Fitting a nanobody to D-arabinose 5-phosphate isomerase

The surface this nanobody covers on its target, D-arabinose 5-phosphate isomerase from Gammaproteobacteria, is mostly helical, with a few loop residues and a mix of nonpolar, polar and charged side chains. All structures and effects described here come from computation, not experiment.

Target sequence: MPLPSRCWKPAVFTAEDFALSHPGGALGRKLLLRVNDIMHTGDEIPHVGLEATLRDALLEITRKNLGMTAICDDEMNIIGIFTDGDLRRVFDTGIDMRNASIAEVMTRGGIRIRPGTLAVDALNLMQSRHITCVLVADGDRLVGVIHMHDLLRAGVV

Starting nanobody sequence: AVQLQASGGGFVQPGGSLRLSCAASGFTISISFMGWFRQAPGKEREFVSSIFGLIDLINYADSVKGRFTISRDNSKNTVYLQMNSLRAEDTATYYCAKKDLGAGPNDYYYWGQGTQVTVSS

The two are predicted to dock like this:
Amino acid sequence: MPLPSRCWKPAVFTAEDFALSHPGGALGRKLLLRVNDIMHTGDEIPHVGLEATLRDALLEITRKNLGMTAICDDEMNIIGIFTDGDLRRVFDTGIDMRNASIAEVMTRGGIRIRPGTLAVDALNLMQSRHITCVLVADGDRLVGVIHMHDLLRAGVV
Amino acid sequence: AVQLQASGGGFVQPGGSLRLSCAASGFTISISFMGWFRQAPGKEREFVSSIFGLIDLINYADSVKGRFTISRDNSKNTVYLQMNSLRAEDTATYYCAKKDLGAGPNDYYYWGQGTQVTVSS
């Protein structure tokens, strides 16, 4: 449930200024959380190599339960992503999904944010882009993922 | 609009069988996680079975393994739960549910209305 920020908007205040003026409040705490405080790291990160099959990627997605998997090189640099939305689009094209490689069906690149990104900014990005999970990267290197459920659990939503 | 309609419940004697159906509209079941859950009076809702048919990923709760079989008919956009060797402990309201591929194990977003299964002599 979003906090009612529309009740009061200072002419010169940023969201961070508002949060600091109400220390200890739920709104203030939510505005100061950063992605690296709540993101999934290490073995929780869904990822496969470029050599994976679509089936391998789907199994990784189901194991990690974050709605997507990254496709990375051996150094964990992001090459691409495959999401629930990608599955729906690929299914609609009629290709032979049972034998497809992930390289054939993945989206190259992918939306990413830095670990220091504010959690509320990650929420705004997810809402504006209509996505539920975002990659967290240090340069090209995948260091975490954050899901809408993580933001709900942390009280940001 | 996503809709799920569970049906096929009823009264049955111990050892009997029932087949539940979950007709879906507004989405394609073959690329979705579909699940069956049940809730007895005074108890929490519990997982029964799930299917992600594209990769033949099927799961069962330990209490129903060997007795229940989940299946689907993509042409009817319908999931089934064949319940054999029914016991009094299987008495519950049964619900079908859908989640997106990456939702958490218990984070089913769309629920059908339940269908009552009563196992009693």
């Amino acid at each position: 449930m979003p906090l009612p920020s529309r009740c009061w908007k200072p002419a010169v205040f940023t969201a961070e200024d508002f949060a600091l003026s109400h220390p200890g409040g739920a709104l203030g705490r939510k505005l100061l959380l950063r992605v690296n405080d709540i993101m999934h790291t290490g073995d929780e990160i869904p990822h496969v190599g470029l050599e994976a099959t679509l089936r391998d990627a789907l199994l990784e997605i189901t194991r990690k339960n974050l709605g997507m998997t990254a496709i990375c090189d051996d150094e964990m640099n992001i090459i691409g992503i495959f999401t629930d939305g990608d599955l729906r689009r690929v299914f609609d094209t009629g290709i032979d999904m049972r034998n497809a490689s992930i390289a054939e069906v993945m989206t190259r690149g992918g939306i990413r944010i830095r670990p220091g990104t504010l959690a509320v900014d990650a929420l705004n990005l997810m809402q504006s882009r209509h996505i539920t999970c975002v990659l967290v990267a240090d340069g090209d290197r995948l260091v975490g993922v954050i899901h809408m459920h993580d933001l709900l659990r942390a009280g940001v939503v | 609009a996503v809709q799920l309609q569970a049906s096929g419940g009823g009264f049955v004697q111990p050892g009997g069988s029932l087949r539940l159906s979950c007709a879906a509209s507004g989405f394609t079941i073959s690329i979705s996680f579909m699940g069956w859950f049940r809730q007895a009076p005074g108890k929490e809702r519990e997982f029964v079975s799930s299917i992600f048919g594209l990769i033949d990923l099927i799961n069962y709760a330990d209490s129903v393994k060997g007795r229940f079989t989940i299946s689907r008919d993509n042409s009817k956009n319908t999931v089934y739960l064949q319940m054999n060797s029914l016991r009094a402990e299987d008495t519950a309201t049964y619900y079908c549910a859908k989640k997106d591929l990456g939702a958490g194990p218990n984070d089913y977003y769309y629920w059908g209305q339940g269908t009552q299964v009563t196992v009693s002599s």

Each step makes one swap in the parent sequence, meaning the best design so far, and is judged against it.

Binder Ile31, in the CDR1 loop, rests against target Leu87, Arg88 and Phe91. Does I31V improve recognition of the target? No, predicted recognition worsens, and isoleucine stays. The variant cannot be placed reliably, so its contacts are unknown, but valine is one carbon smaller and may fit this patch less well.

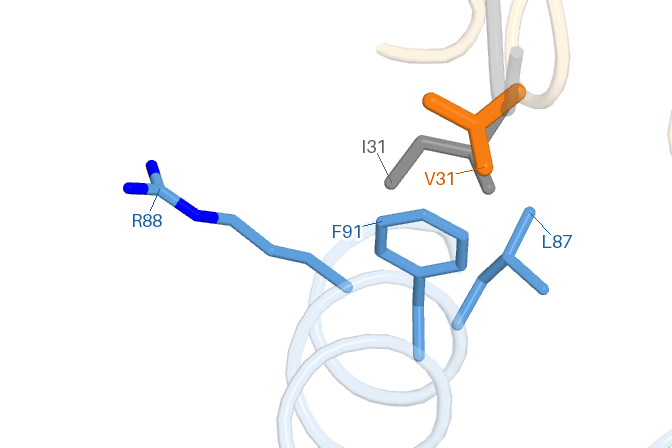
I31V beside target Leu87, Arg88 and Phe91, with the old side chain gray, the new one orange and target residues blue. In every panel, a dashed line is a polar contact in that particular model; the text counts only contacts that most of the models share.

Binder Tyr109, in CDR3, only grazes target His149. Before Y109P goes on the order sheet, does it hurt binding? No, it is predicted to help, and it enters the parent sequence. Proline makes no lasting target contact, but binder Asp100 gains a salt bridge to target Arg88. Proline restricts the backbone, so it may act by shaping the loop.

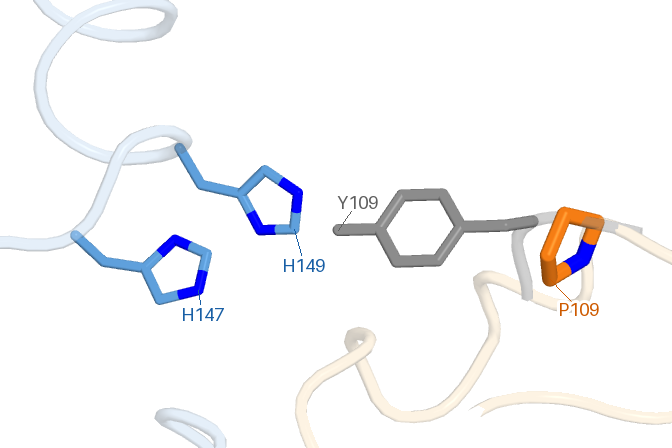
Y109P with target His147 and His149.

Binder Gly102, in CDR3, brushes target Gly67 and His147. Does G102R favor or disfavor binding? It disfavors modelled binding and is dropped. Arginine makes only glancing contact with those residues and with target Asp84 and Thr132, while binder Leu101 trades target Ile61 for Leu87. The long side chain may disturb its neighbor without gaining a firm hold itself.

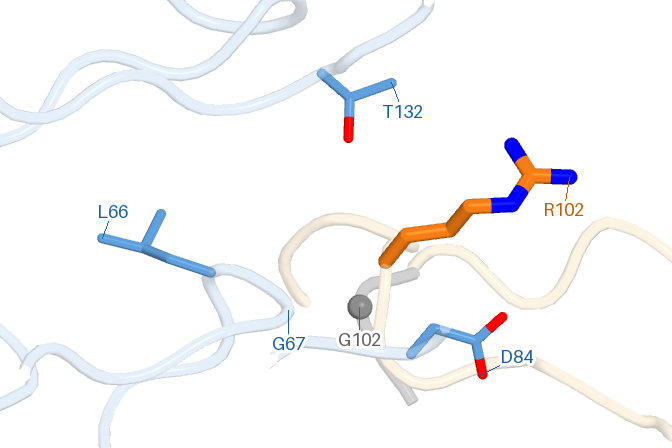
G102R with target Leu66, Gly67, Asp84 and Thr132.

Binder Gly53, in CDR2, has no consistent contact with the target. Does G53V confer better recognition? Yes, predicted recognition improves, and the swap is kept. Valine has no stable contact either, but binder Ser30 now meets target Phe91, and binder Leu57 meets target Leu59. Target Arg88 loses its salt bridge with binder Asp100 but is also relieved of the nearby positive charge of binder Lys98. Replacing a flexible glycine may adjust how the loops sit.

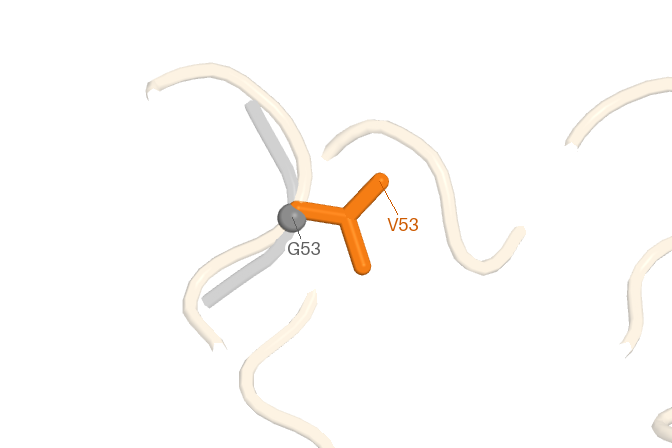
G53V, with no target residue near enough to draw.

Binder Gly102 now lightly touches target Gly67 and Asp84. Would ordering G102N cost any binding? No, it is computed to be essentially neutral, and glycine stays. Asparagine settles against target Asp84, and binder Leu54 reaches target Leu58, for no net benefit. The position seems to tolerate a modest neutral side chain better than arginine.

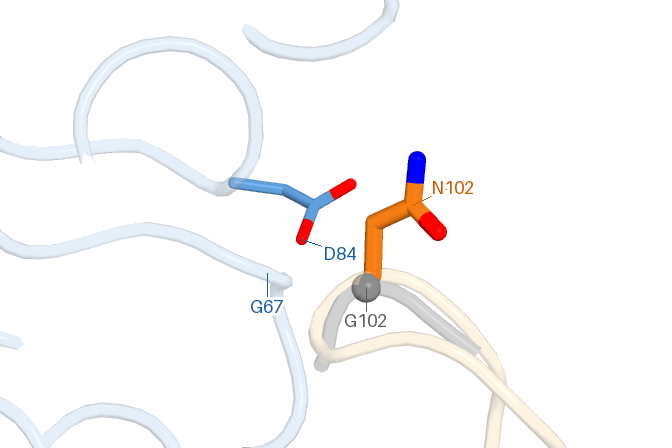
G102N with target Gly67 and Asp84.

Binder Leu57, in CDR2, lies against target Leu59 and Thr62. Does L57K work for or against binding? It strongly disfavors predicted binding and is discarded. Lysine only skims both residues, and binder Ser30 loses target Phe91. New contacts from binder Phe52 to target Thr62 and binder Leu54 to target Leu58 do not compensate. A charged side chain is probably a poor cover for this largely nonpolar stretch of helix.

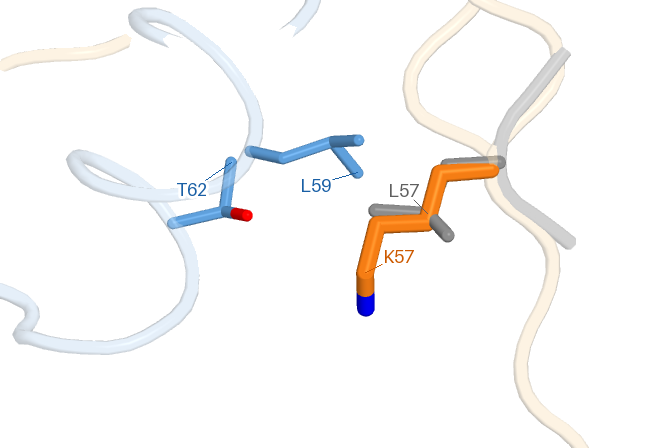
L57K with target Leu59 and Thr62.

Binder Ile55, in CDR2, nestles against target Arg55, Leu58 and Leu59 and makes a backbone hydrogen bond to that arginine. Does I55Q improve recognition? No, modelled recognition is far worse, and the parent sequence stands. No dependable binding arrangement emerges. Glutamine's polar amide likely suits the two leucines poorly.

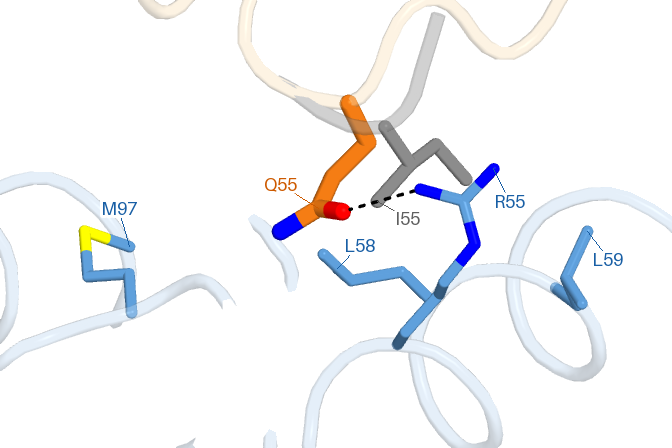
I55Q with target Arg55, Leu58, Leu59 and Met97.

Binder Leu101, in CDR3, presses on target Ile61 and Asp84. Before L101F is ordered, does it harm binding? Yes, predicted binding suffers, so leucine remains. Phenylalanine keeps both contacts and adds target Leu58 and Leu87, but binder Phe33 loses target Thr62 and binder Pro105 loses target Asn65. The larger ring may gain its contacts by pushing other parts of the binder away.

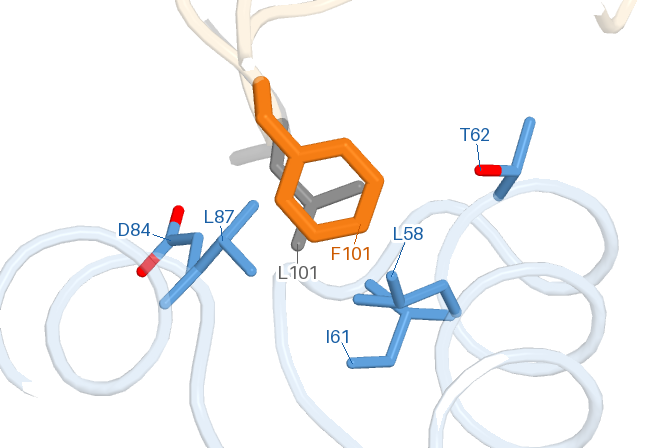
L101F with target Leu58, Ile61, Thr62, Asp84 and Leu87.

Binder Ser30, in CDR1, sits against target Phe91. Is S30I favorable or unfavorable? It favors computed binding and joins the parent sequence. Isoleucine meets the same ring, and binder Asp100 regains its salt bridge with target Arg88. A nonpolar side chain probably suits the aromatic ring better than a small hydroxyl-bearing one, and the bridge may contribute too.

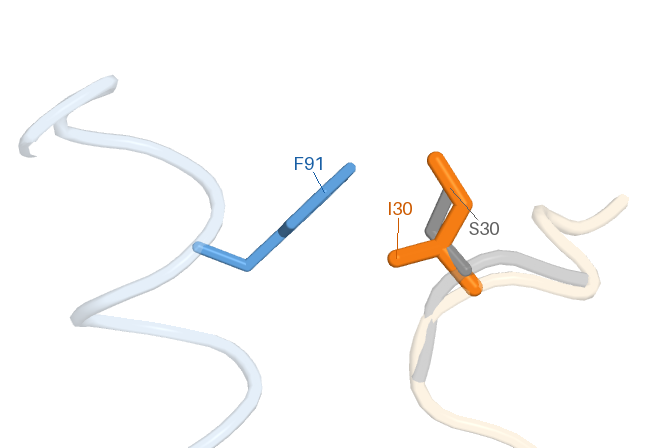
S30I with target Phe91.

Binder Leu101 now contacts target Ile61, Asp84 and Leu87. Does L101Q bring better recognition? No, predicted recognition falls sharply, and the swap is left out. Glutamine keeps only target Asp84, and the binder shifts. Binder Phe52 reaches target Leu87 and binder Gly102 makes a backbone hydrogen bond to target Asp84, while binder Asp100 parts from target Asp84 and Arg88. Losing leucine's nonpolar contacts is the likely main cost.

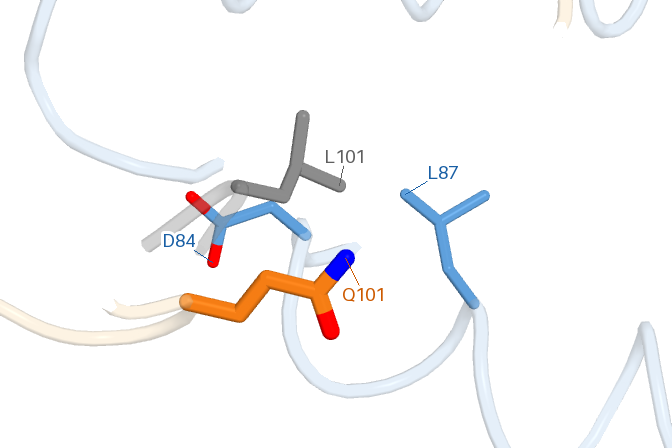
L101Q with target Asp84 and Leu87, the old binder laid onto the new pose.

Binder Leu101 thus keeps its place among target Ile61, Leu87 and the acidic Asp84. Would putting L101R on order hurt binding? Yes, binding is expected to suffer greatly, and leucine stays. The variant has no trustworthy placement. Arginine could in principle pair with aspartate, but the nonpolar neighbors appear to matter more.

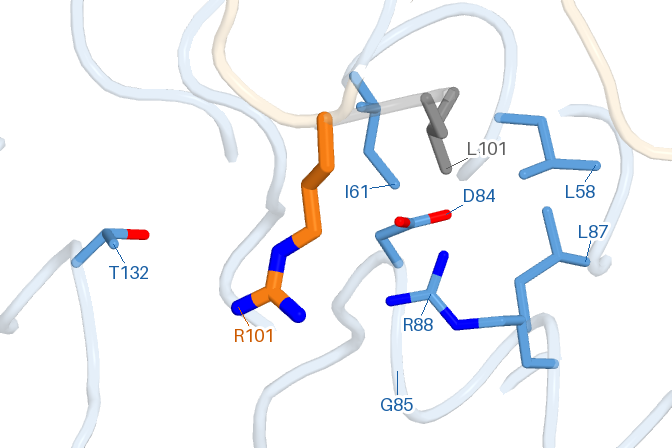
L101R laid onto the earlier design's pose, with target residues including Ile61, Asp84, Leu87 and Arg88.

Binder Ile31 still contacts target Leu87, Arg88 and Phe91. Does I31L favor or disfavor binding? It disfavors predicted binding and is not kept. Leucine touches the same residues, but binder Leu101 loses target Leu87. Together with the valine result, this suggests that isoleucine's particular shape matters, beyond being nonpolar.

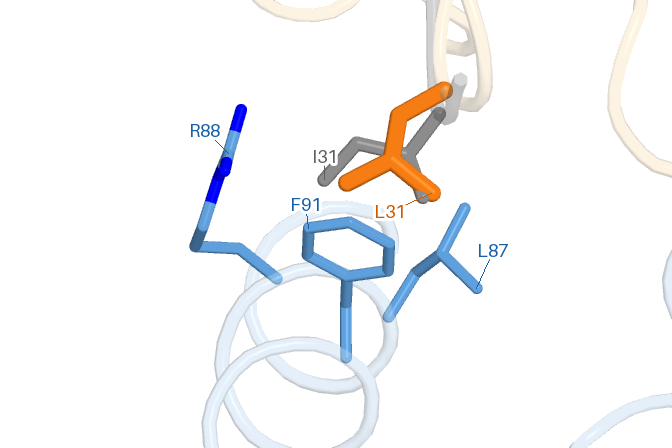
I31L with target Leu87, Arg88 and Phe91.

Binder Ile55 retains its backbone hydrogen bond and its contacts with target Arg55, Leu58 and Leu59. Does I55Q improve recognition now that the parent sequence carries S30I? No, computed recognition is again much worse, and the swap is dropped. This time the contacts can be read: glutamine holds only target Leu59, the hydrogen bond is gone, and binder Phe52 loses target Leu58. That supports the idea of a polar group mismatched to a nonpolar patch.

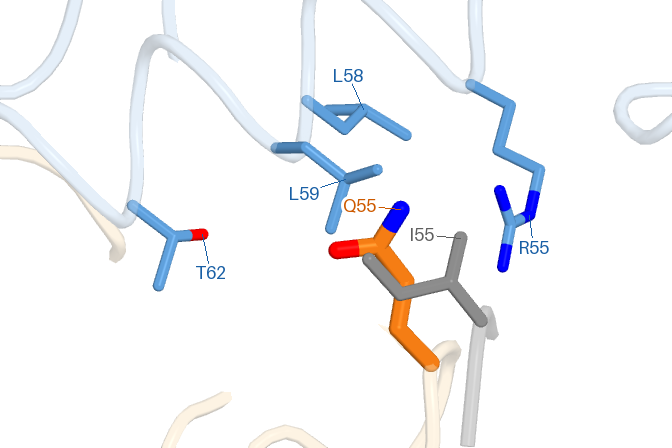
I55Q with target Arg55, Leu58, Leu59 and Thr62.

Binder Thr28, in CDR1, leans on target Phe91. Before T28I joins the order, does it damage binding? Yes, predicted binding suffers badly, so threonine stays. Isoleucine still meets the ring, but binder Asp100 loses its bridge to target Arg88, and binder Leu101 loses target Leu87. Those losses may account for the drop, though the local contacts do not explain why they occur.

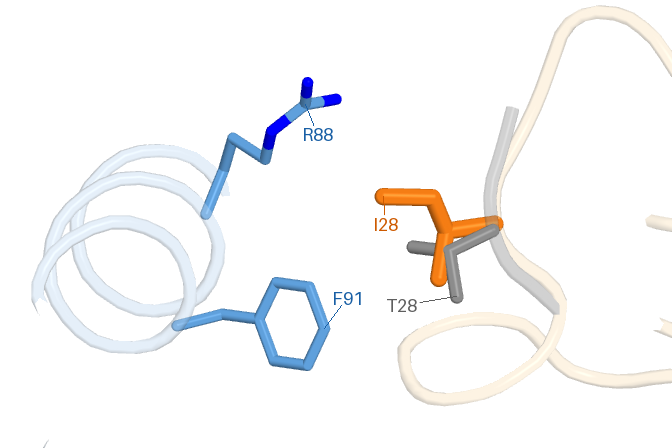
T28I with target Arg88 and Phe91.

Binder Ile55 spans target Arg55, Leu58 and Leu59. Does I55V help or hinder binding? It strongly disfavors modelled binding and is set aside. Valine keeps the contact and backbone hydrogen bond with target Arg55 but reaches neither leucine, and binder Asp100 leaves target Asp84 and Arg88. Being nonpolar seems insufficient here without isoleucine's reach.

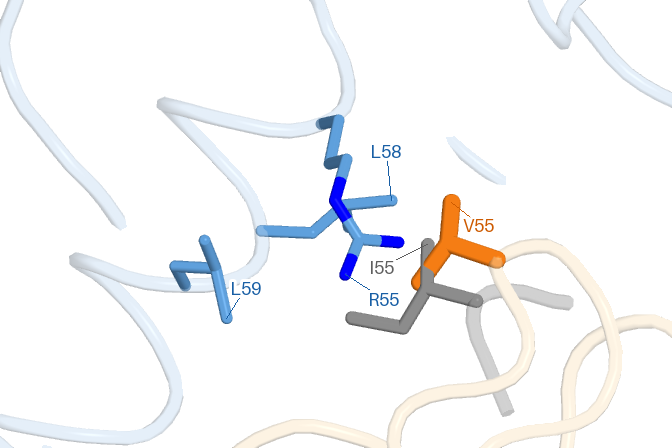
I55V with target Arg55, Leu58 and Leu59.

Binder Ile55 touches the positively charged target Arg55 as well as those leucines. Does I55E confer improved recognition? No, predicted recognition worsens greatly, and isoleucine remains. No reliable complex emerges to inspect. Any attraction to the arginine is probably outweighed by the cost of placing a charge against the leucines.

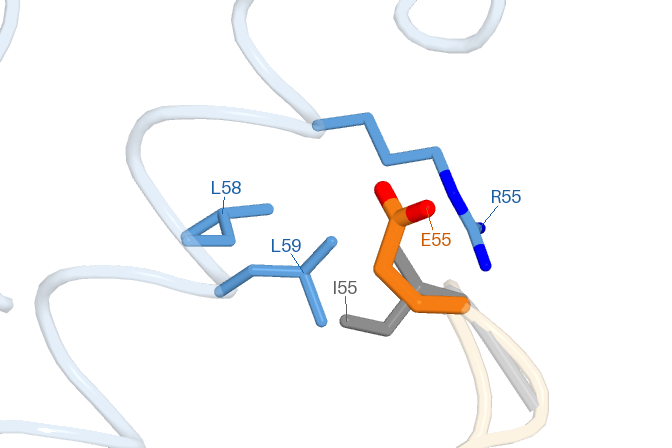
I55E laid onto the earlier design's pose, with target Arg55, Leu58 and Leu59.

Binder Gly104, in CDR3, makes faint contact with target Asn65. Would ordering G104Q hurt binding? No, the predicted effect is essentially neutral, and the parent sequence is unchanged. Glutamine rests on target His149 and hydrogen bonds to it. That bond may only repay the cost of shedding water and immobilizing a flexible side chain.

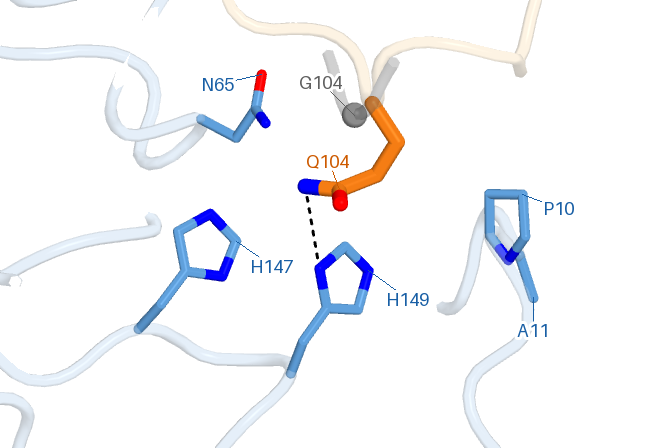
G104Q with target residues including Asn65, His147 and His149.

The best design of the series carries S30I+G53V+Y109P, and its predicted binding is far better than that of the start, with a confidently modelled interface.

Final sequence: AVQLQASGGGFVQPGGSLRLSCAASGFTIIISFMGWFRQAPGKEREFVSSIFVLIDLINYADSVKGRFTISRDNSKNTVYLQMNSLRAEDTATYYCAKKDLGAGPNDYPYWGQGTQVTVSS

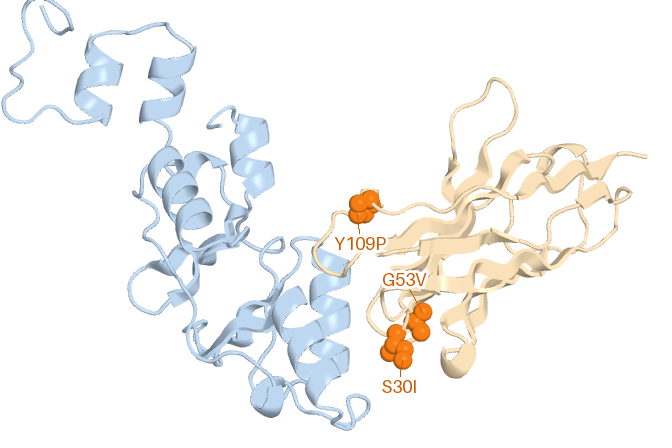
The whole final complex, with the target pale blue, the binder pale orange and the side chains that differ from the start as orange spheres.

For this target, the predictions favor closely fitted nonpolar side chains on the helical surface. They prefer binder Ile55 against target Arg55, Leu58 and Leu59, binder Leu57 against target Leu59 and Thr62, and binder Leu101 against target Ile61, Asp84 and Leu87. Around target Phe91 they favor isoleucine at binder positions 30 and 31, but threonine over isoleucine at 28. Binder Val53 and Pro109 appear to help indirectly, perhaps through loop shape. The salt bridge from binder Asp100 to target Arg88 is present in the best design, though one step improved while losing it.

The predictions argue against polar or charged replacements at binder positions 55 and 101, lysine at 57 and arginine at 102. They also discourage changing size or branching at 31, 55 and 101, even among nonpolar residues. An added contact is not enough to improve predicted binding, so each swap is best judged by what happens across the whole interface.